# Varying a minibinder against a Hymenobacter NTF2 family protein

The target was a nuclear transport factor 2 (NTF2) family protein from Hymenobacter.

Target sequence: MTDAATLVRNYLTLLETCDPNPARYSDLLHPEVAESEYAYQLTQPERHGVQLAAQAFSLEHLHTCANDTVVVEARWWGEVGADAASFTRGQQLTAHFCMVFELHDGKIYRQRQYDC

Starting minibinder: GRYVLDFEKIKKMNLDELEEYIRRIGREMKEDGADAEDVREVYREFREGLADSITSPLFRILVKIMLEKQLEEYRQ

Structure prediction before any mutation:
Amino acid sequence: MTDAATLVRNYLTLLETCDPNPARYSDLLHPEVAESEYAYQLTQPERHGVQLAAQAFSLEHLHTCANDTVVVEARWWGEVGADAASFTRGQQLTAHFCMVFELHDGKIYRQRQYDC
Amino acid sequence: GRYVLDFEKIKKMNLDELEEYIRRIGREMKEDGADAEDVREVYREFREGLADSITSPLFRILVKIMLEKQLEEYRQ
């Protein structure tokens, strides 16, 4: 059995590939989520016409908590892959945030993200 | 309130549509006489409402940048 911390690390590693194929996430997402439009929001490095050429997470803290909750504090780096709105291809962005994952049946059921 | 955010519609927007949506809300608040702190509060609620809906770090960062830019333009 994959523990909660390993599952979340695997999810973030898949996001770093910038592969939009949701089938790659089928073993990580709870079935109710995987069959809903919410899965699109959890798996796409590209959303609302935004494309990433690359991204990476640097995990500062990861804590497995009660009630199948995993909290991750991370720094993020990304590179814009195509022009969209006021962003340009090649533009490099950074962020610092906290992600809260709720797992059901050993799979990701909910994810929230809070920026600093 | 008057500035009800439609997250079901937001979920379907591309980035250009979202930027125009954000700009339209800002203009509406300015026409109504909202001050910059009112605008900041609405935009904070916008970001918090996206917490459950949007997981891509790029998209959330882009939205934050757009909201901050709109707030600065509101003050100008």

None of these binders was made or tested, so every structure and binding effect here is a computed prediction.

## I61V

There was reason to expect that I61V would make binding neither stronger nor weaker. Ile61, in the binder's fourth helix, rested against the target's Trp76 and Ala95. The smaller valine kept Trp76 and traded Ala95 for Leu93, apparently an even hydrophobic exchange. Isoleucine stayed.

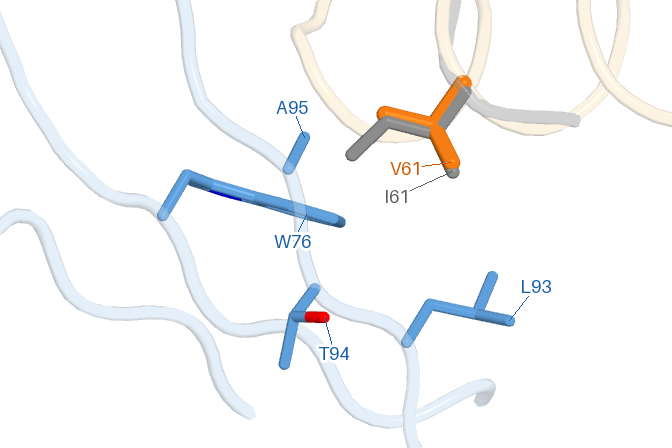
I61V near target Trp76, Leu93 and Ala95, with the old side chain gray, the new one orange and target residues blue. Dashes in these pictures mark polar contacts in a single prediction; the text follows the consensus of the predictions, so the two can differ.

## P57L/R60S

P57L/R60S was expected to leave binding as it was. In helix 4, Leu57 reached beyond proline's contact with target Phe57 to Phe97, Met99 and Gln113, while Ser60, like the arginine before it, hydrogen-bonded to Gln113. Losses elsewhere, including binder Asp52's salt bridge to target Arg110, may have offset the extra packing. Neither substitution was kept.

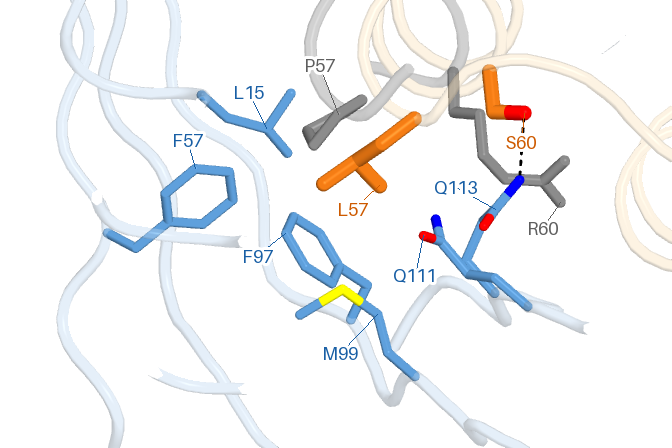
P57L/R60S near target Phe57, Phe97, Met99 and Gln113, with the old binder laid onto the new pose.

## E8R

The E8R mutant was predicted to bind about as well as the starting design. Glu8, in the binder's first helix, sat near the target's similarly negative Glu37. Arginine removed that repulsion but found no lasting partner, and it was not adopted.

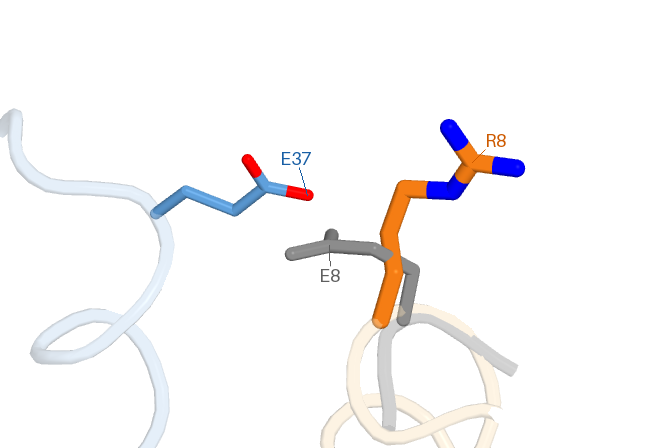
E8R and target Glu37.

## L58Q

There was reason to expect stronger binding from L58Q. The binder's Leu58, in helix 4, touched target Val50, Leu52 and Trp76. Glutamine gave up Val50, kept the other two and reached Gln55. Its polar tip may better suit a spot where hydrophobic and polar side chains meet. This became the best design so far.

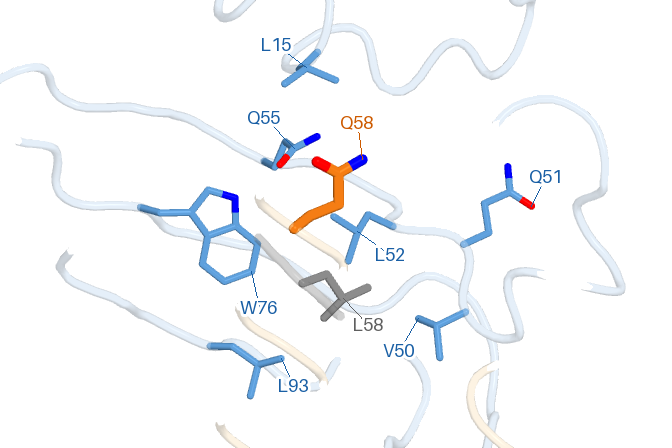
L58Q among target Val50, Leu52, Gln55 and Trp76.

## P57G

P57G was expected to weaken binding. In the best design so far, Pro57 nestled against target Leu15, Phe57 and Met99, with a backbone hydrogen bond to Gln113. The glycine mutant could not be placed on the target with confidence and was dropped. Since leucine had been tolerated alongside R60S, the likely loss was nonpolar bulk.

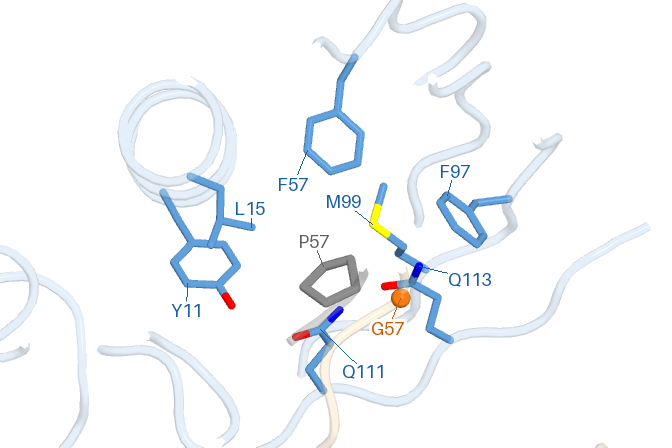
P57G near target Leu15, Phe57, Met99 and Gln113.

## L62A

The L62A mutant was predicted to bind less tightly than the best design so far. Leu62, in helix 4, spanned the target's Val50 and Phe87, but alanine reached only Phe87. New contacts with target His48 and Gly49 elsewhere apparently could not make up for the thinner packing, so leucine remained.

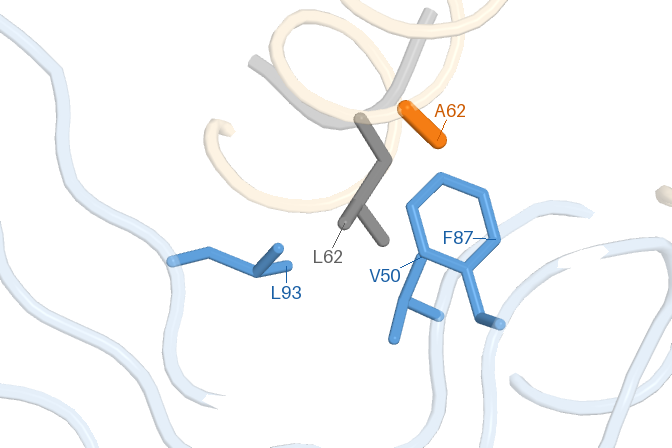
L62A near target Val50, Phe87 and Leu93.

## A51V/K69R

There was reason to expect little change in binding from A51V/K69R. In helix 4, Lys69 had only grazed target Ser86, whereas arginine hydrogen-bonded to it and leaned on Phe87. In helix 3, however, Val51 lost alanine's backbone hydrogen bond to target Gln113 and its packing against Tyr114. Gains and losses may have cancelled, and the pair was set aside.

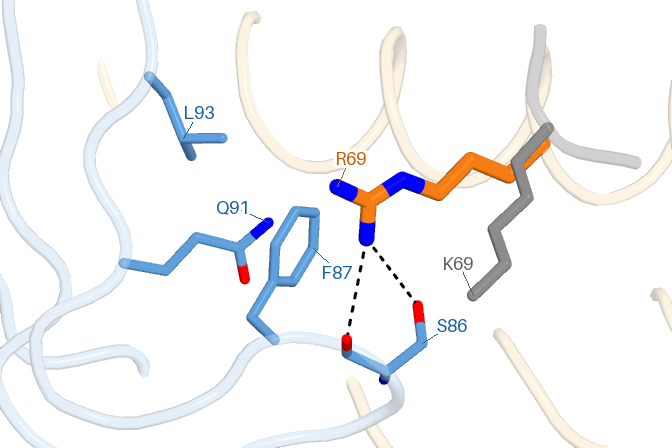
K69R near target Ser86 and Phe87.

## K11Y

K11Y was expected to leave binding unchanged. Lysine and tyrosine alike merely brushed the target's Glu37 and Gln41 from helix 1, so the aromatic ring seemed to have little to rest on. Lys11 was retained.

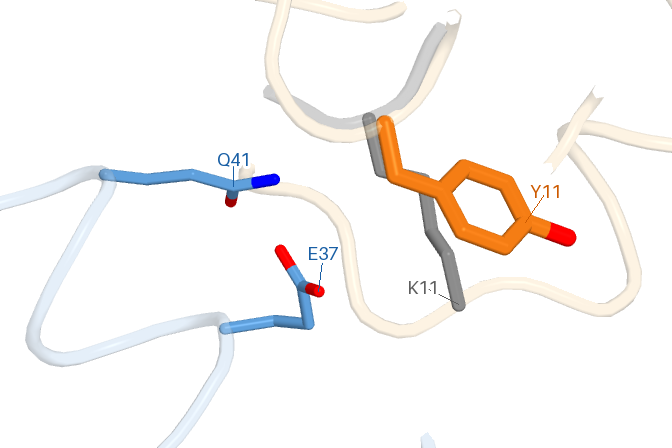
K11Y beside target Glu37 and Gln41.

## D52T/I54N

The D52T/I54N mutant was predicted to match the best design so far. Threonine, in helix 3, gave up Asp52's salt bridge to target Arg110. In the following loop, Asn54 swapped isoleucine's contacts with target Val33 and Arg110 for packing on Leu42 and hydrogen bonds to the backbone of Tyr109 and Gln111. These may have compensated for the lost charge pair, but neither change went forward.

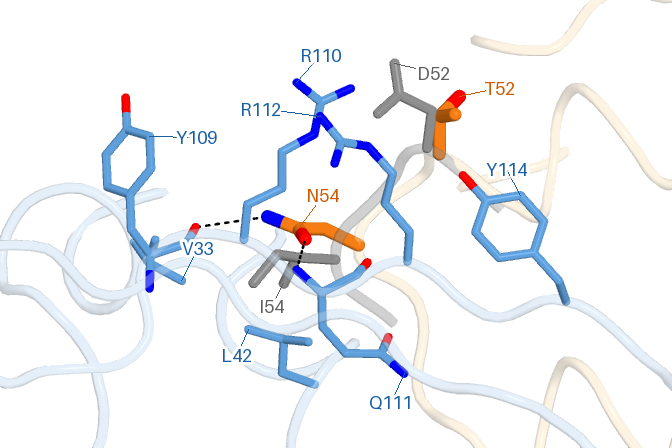
D52T/I54N near target Leu42, Tyr109, Arg110 and Gln111.

## T55V

There was reason to expect that T55V would neither help nor hurt binding. The binder's loop residue Thr55 hardly touched target Gln41 and Gln111, and the similarly shaped valine was just as loosely engaged. The hydroxyl seemed to matter little, and the design stayed as it was.

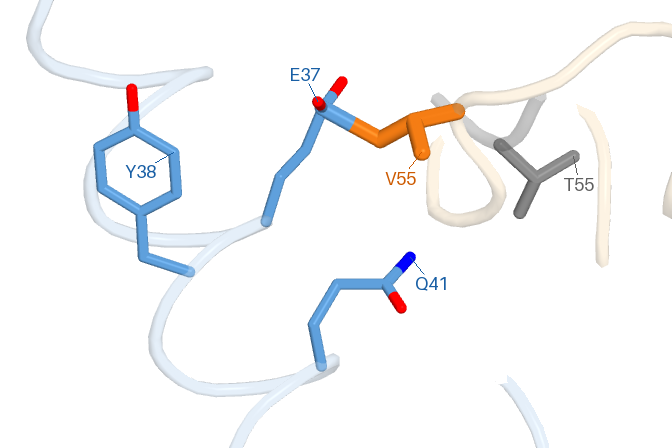
T55V near target Glu37, Tyr38 and Gln41.

## S56E

S56E was expected to weaken binding sharply. Ser56, in the loop just before helix 4, only skimmed target Gln41 and Gln111, yet glutamate left the binder without a reliable pose. Such light contacts do not explain the drop, although a long, charged side chain may not fit there. It was discarded.

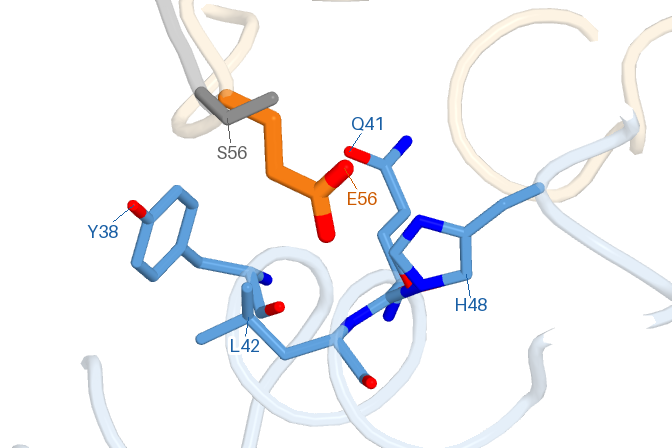
S56E laid onto the earlier design's pose, near target Tyr38, Gln41, Leu42 and His48.

## I61K

The I61K mutant was predicted to bind far less tightly than the best design so far. Ile61 lay against target Trp76, Ala95 and Phe97, and with lysine no dependable pose emerged. Given that valine had been tolerated, the probable cost was pushing a charge into a hydrophobic patch. Isoleucine again stayed.

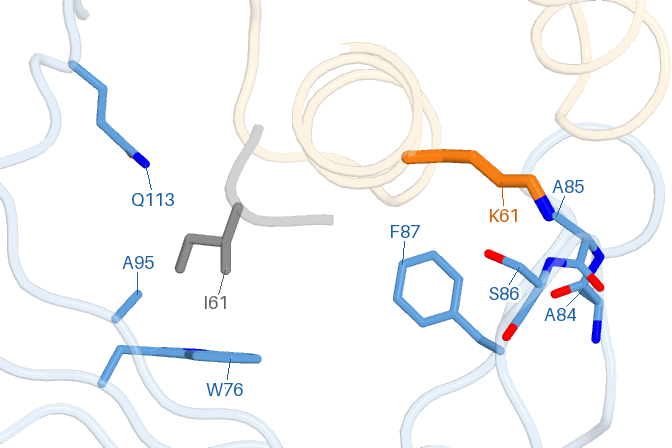
I61K laid onto the earlier design's pose, near target Trp76, Phe87 and Ala95.

## S56G

There was reason to expect weaker binding from S56G. Like serine, glycine made only glancing contact, here with target Tyr38 and Gln41, but binder Gln58 lost its hold on target Gln55. With glutamate also disfavored, serine's job may have been to shape the turn into helix 4, where its hydroxyl could cap the helix. Ser56 was kept.

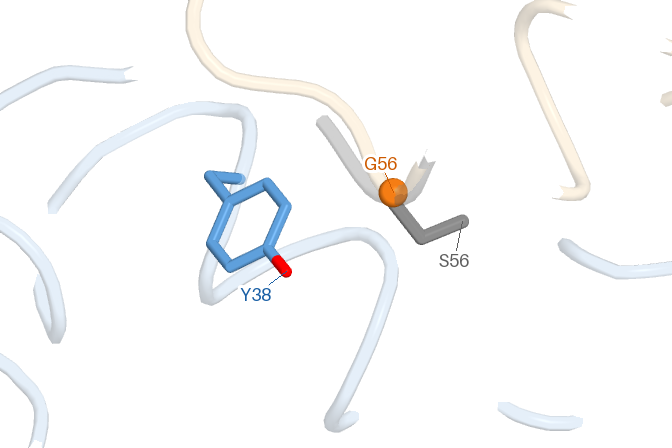
S56G beside target Tyr38.

## L62K

L62K was expected to weaken binding. Lysine still met target Phe87 and added Leu93, but it replaced leucine's packing on Val50 with a hydrogen bond to that residue's backbone. As with alanine, losing the hydrophobic contact with Val50 was a plausible cause, and the mutant was dropped.

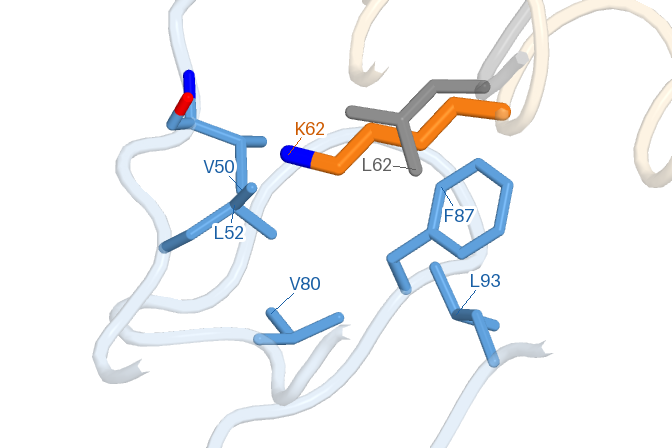
L62K among target Val50, Phe87 and Leu93.

## K64I

The K64I mutant was predicted to bind more tightly than the best design so far, and it took that place. Lys64, in helix 4, had rested on target Asp115, which isoleucine scarcely reached. Meanwhile binder Arg47 formed a salt bridge with Asp115, and binder Phe59 settled against target Val50. The benefit may have been indirect, with lysine's removal freeing Asp115 for another partner.

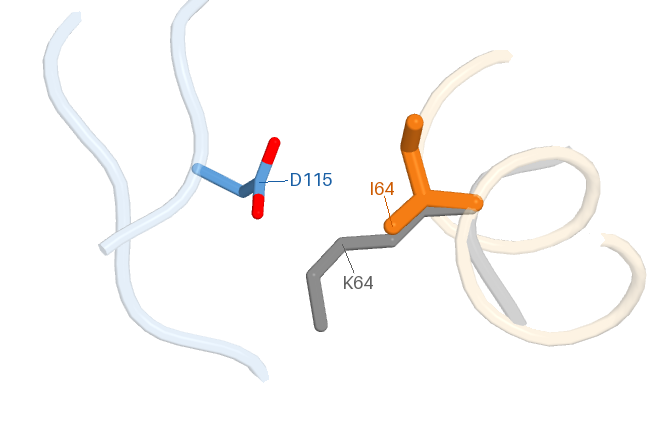
K64I and target Asp115.

## N14H

There was reason to expect that N14H would strengthen binding. From the loop between the binder's first two helices, Asn14 touched target His48, and histidine extended that contact to Gly49, perhaps because its flat ring covered more of the target loop. Binder Lys11 also shifted its backbone hydrogen bond from target Gln41 to His48, and binder Ser56 met target Pro45. His14 was carried forward.

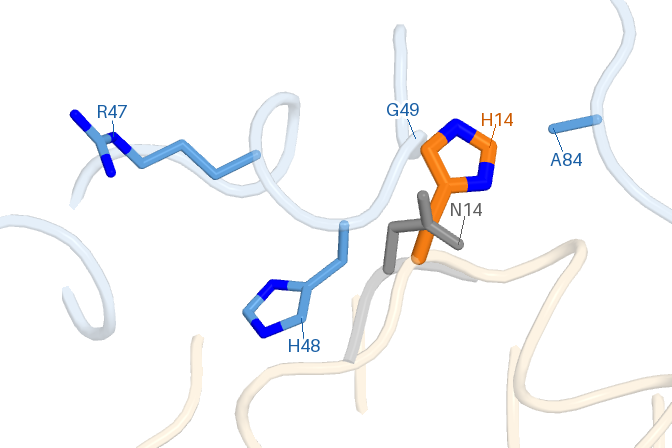
N14H against target His48 and Gly49.

## E19F

E19F was expected to leave binding about the same. Glu19, in helix 2, lay on target Ala85 and hydrogen-bonded to the backbone of Ser86. Phenylalanine packed against both but could not form that bond, while contacts elsewhere came and went. The trade looked even, and glutamate remained.

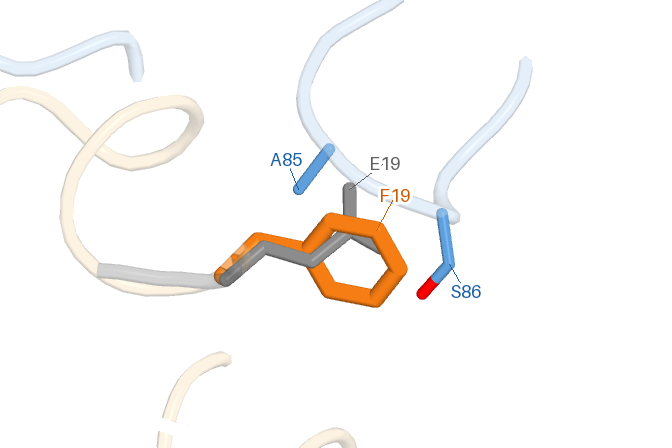
E19F beside target Ala85 and Ser86.

## K12Y

The K12Y mutant was predicted to bind as well as the best design so far. Lys12, in helix 1, sat at the fringe of target Glu37, Gln41 and His48. Tyrosine packed against Glu37, but a ring on an acidic side chain probably offered little, and it was not kept.

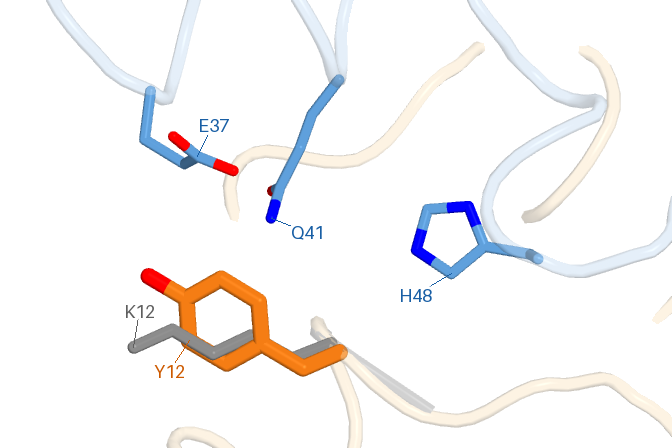
K12Y near target Glu37, Gln41 and His48.

## I54V/E68K

There was reason to expect stronger binding from I54V/E68K. The shorter Val54 loosened the loop's packing on target Tyr38 and Leu42. In helix 4, Glu68 had lacked a steady partner, whereas lysine formed a salt bridge with target Asp115. That charge pairing was an attractive explanation, but neither substitution was tried alone. Both were kept.

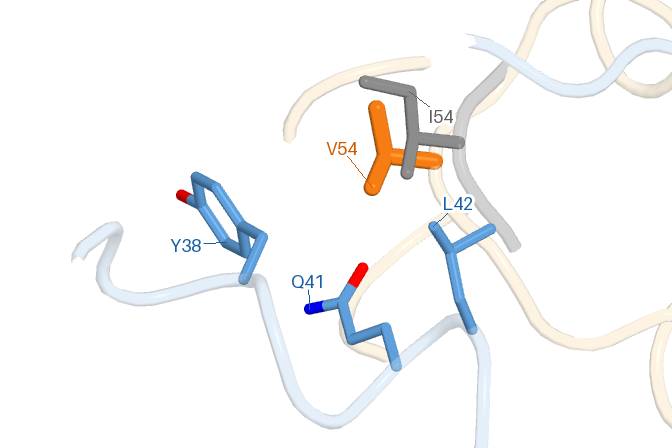
I54V near target Tyr38, Gln41 and Leu42.

## The final design

The best design overall carried N14H/I54V/L58Q/K64I/E68K. It was predicted to bind far better than the starting minibinder, with a confidently modelled interface.

Final minibinder: GRYVLDFEKIKKMHLDELEEYIRRIGREMKEDGADAEDVREVYREFREGLADSVTSPQFRILVIIMLKKQLEEYRQ

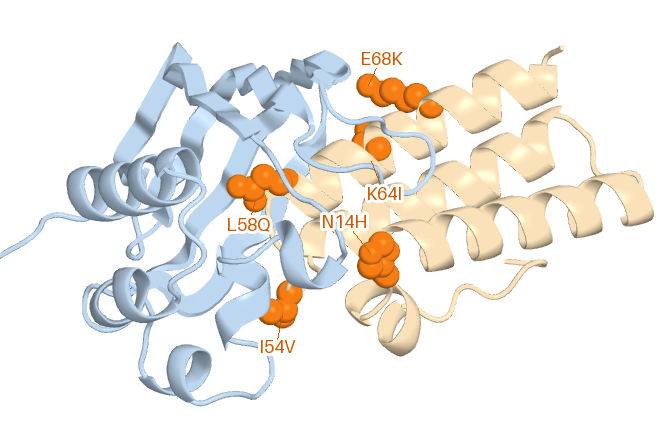
The final complex, with the target pale blue, the binder pale orange and side chains that differ from the start as orange spheres.

## What this target wants from a binder

The predictions favored a hydrophobic face on helix 4, with binder Ile61 against target Trp76, Ala95 and Phe97, and binder Leu62, Ile65 and Met66 around target Phe87. Position 61 accepted isoleucine or valine, 62 did best with leucine, and 57 seemed to need nonpolar bulk. Position 58 preferred glutamine, which hydrogen-bonded to target Gln55 in the final model.

Around that core, the models favored serine at 56, whose backbone bonded to target Gln41, and histidine at 14, against target His48 and Gly49. Charges were paired, with binder Arg47 and Lys68 meeting target Asp115 and binder Asp52 meeting target Arg110, while position 64 did better with isoleucine than lysine.

The substitutions to avoid, by these predictions, were lysine at 61 or 62, alanine at 62, glycine at 56 or 57, and glutamate at 56. Those tried at positions 8, 11, 12, 19 and 55 made little predicted difference.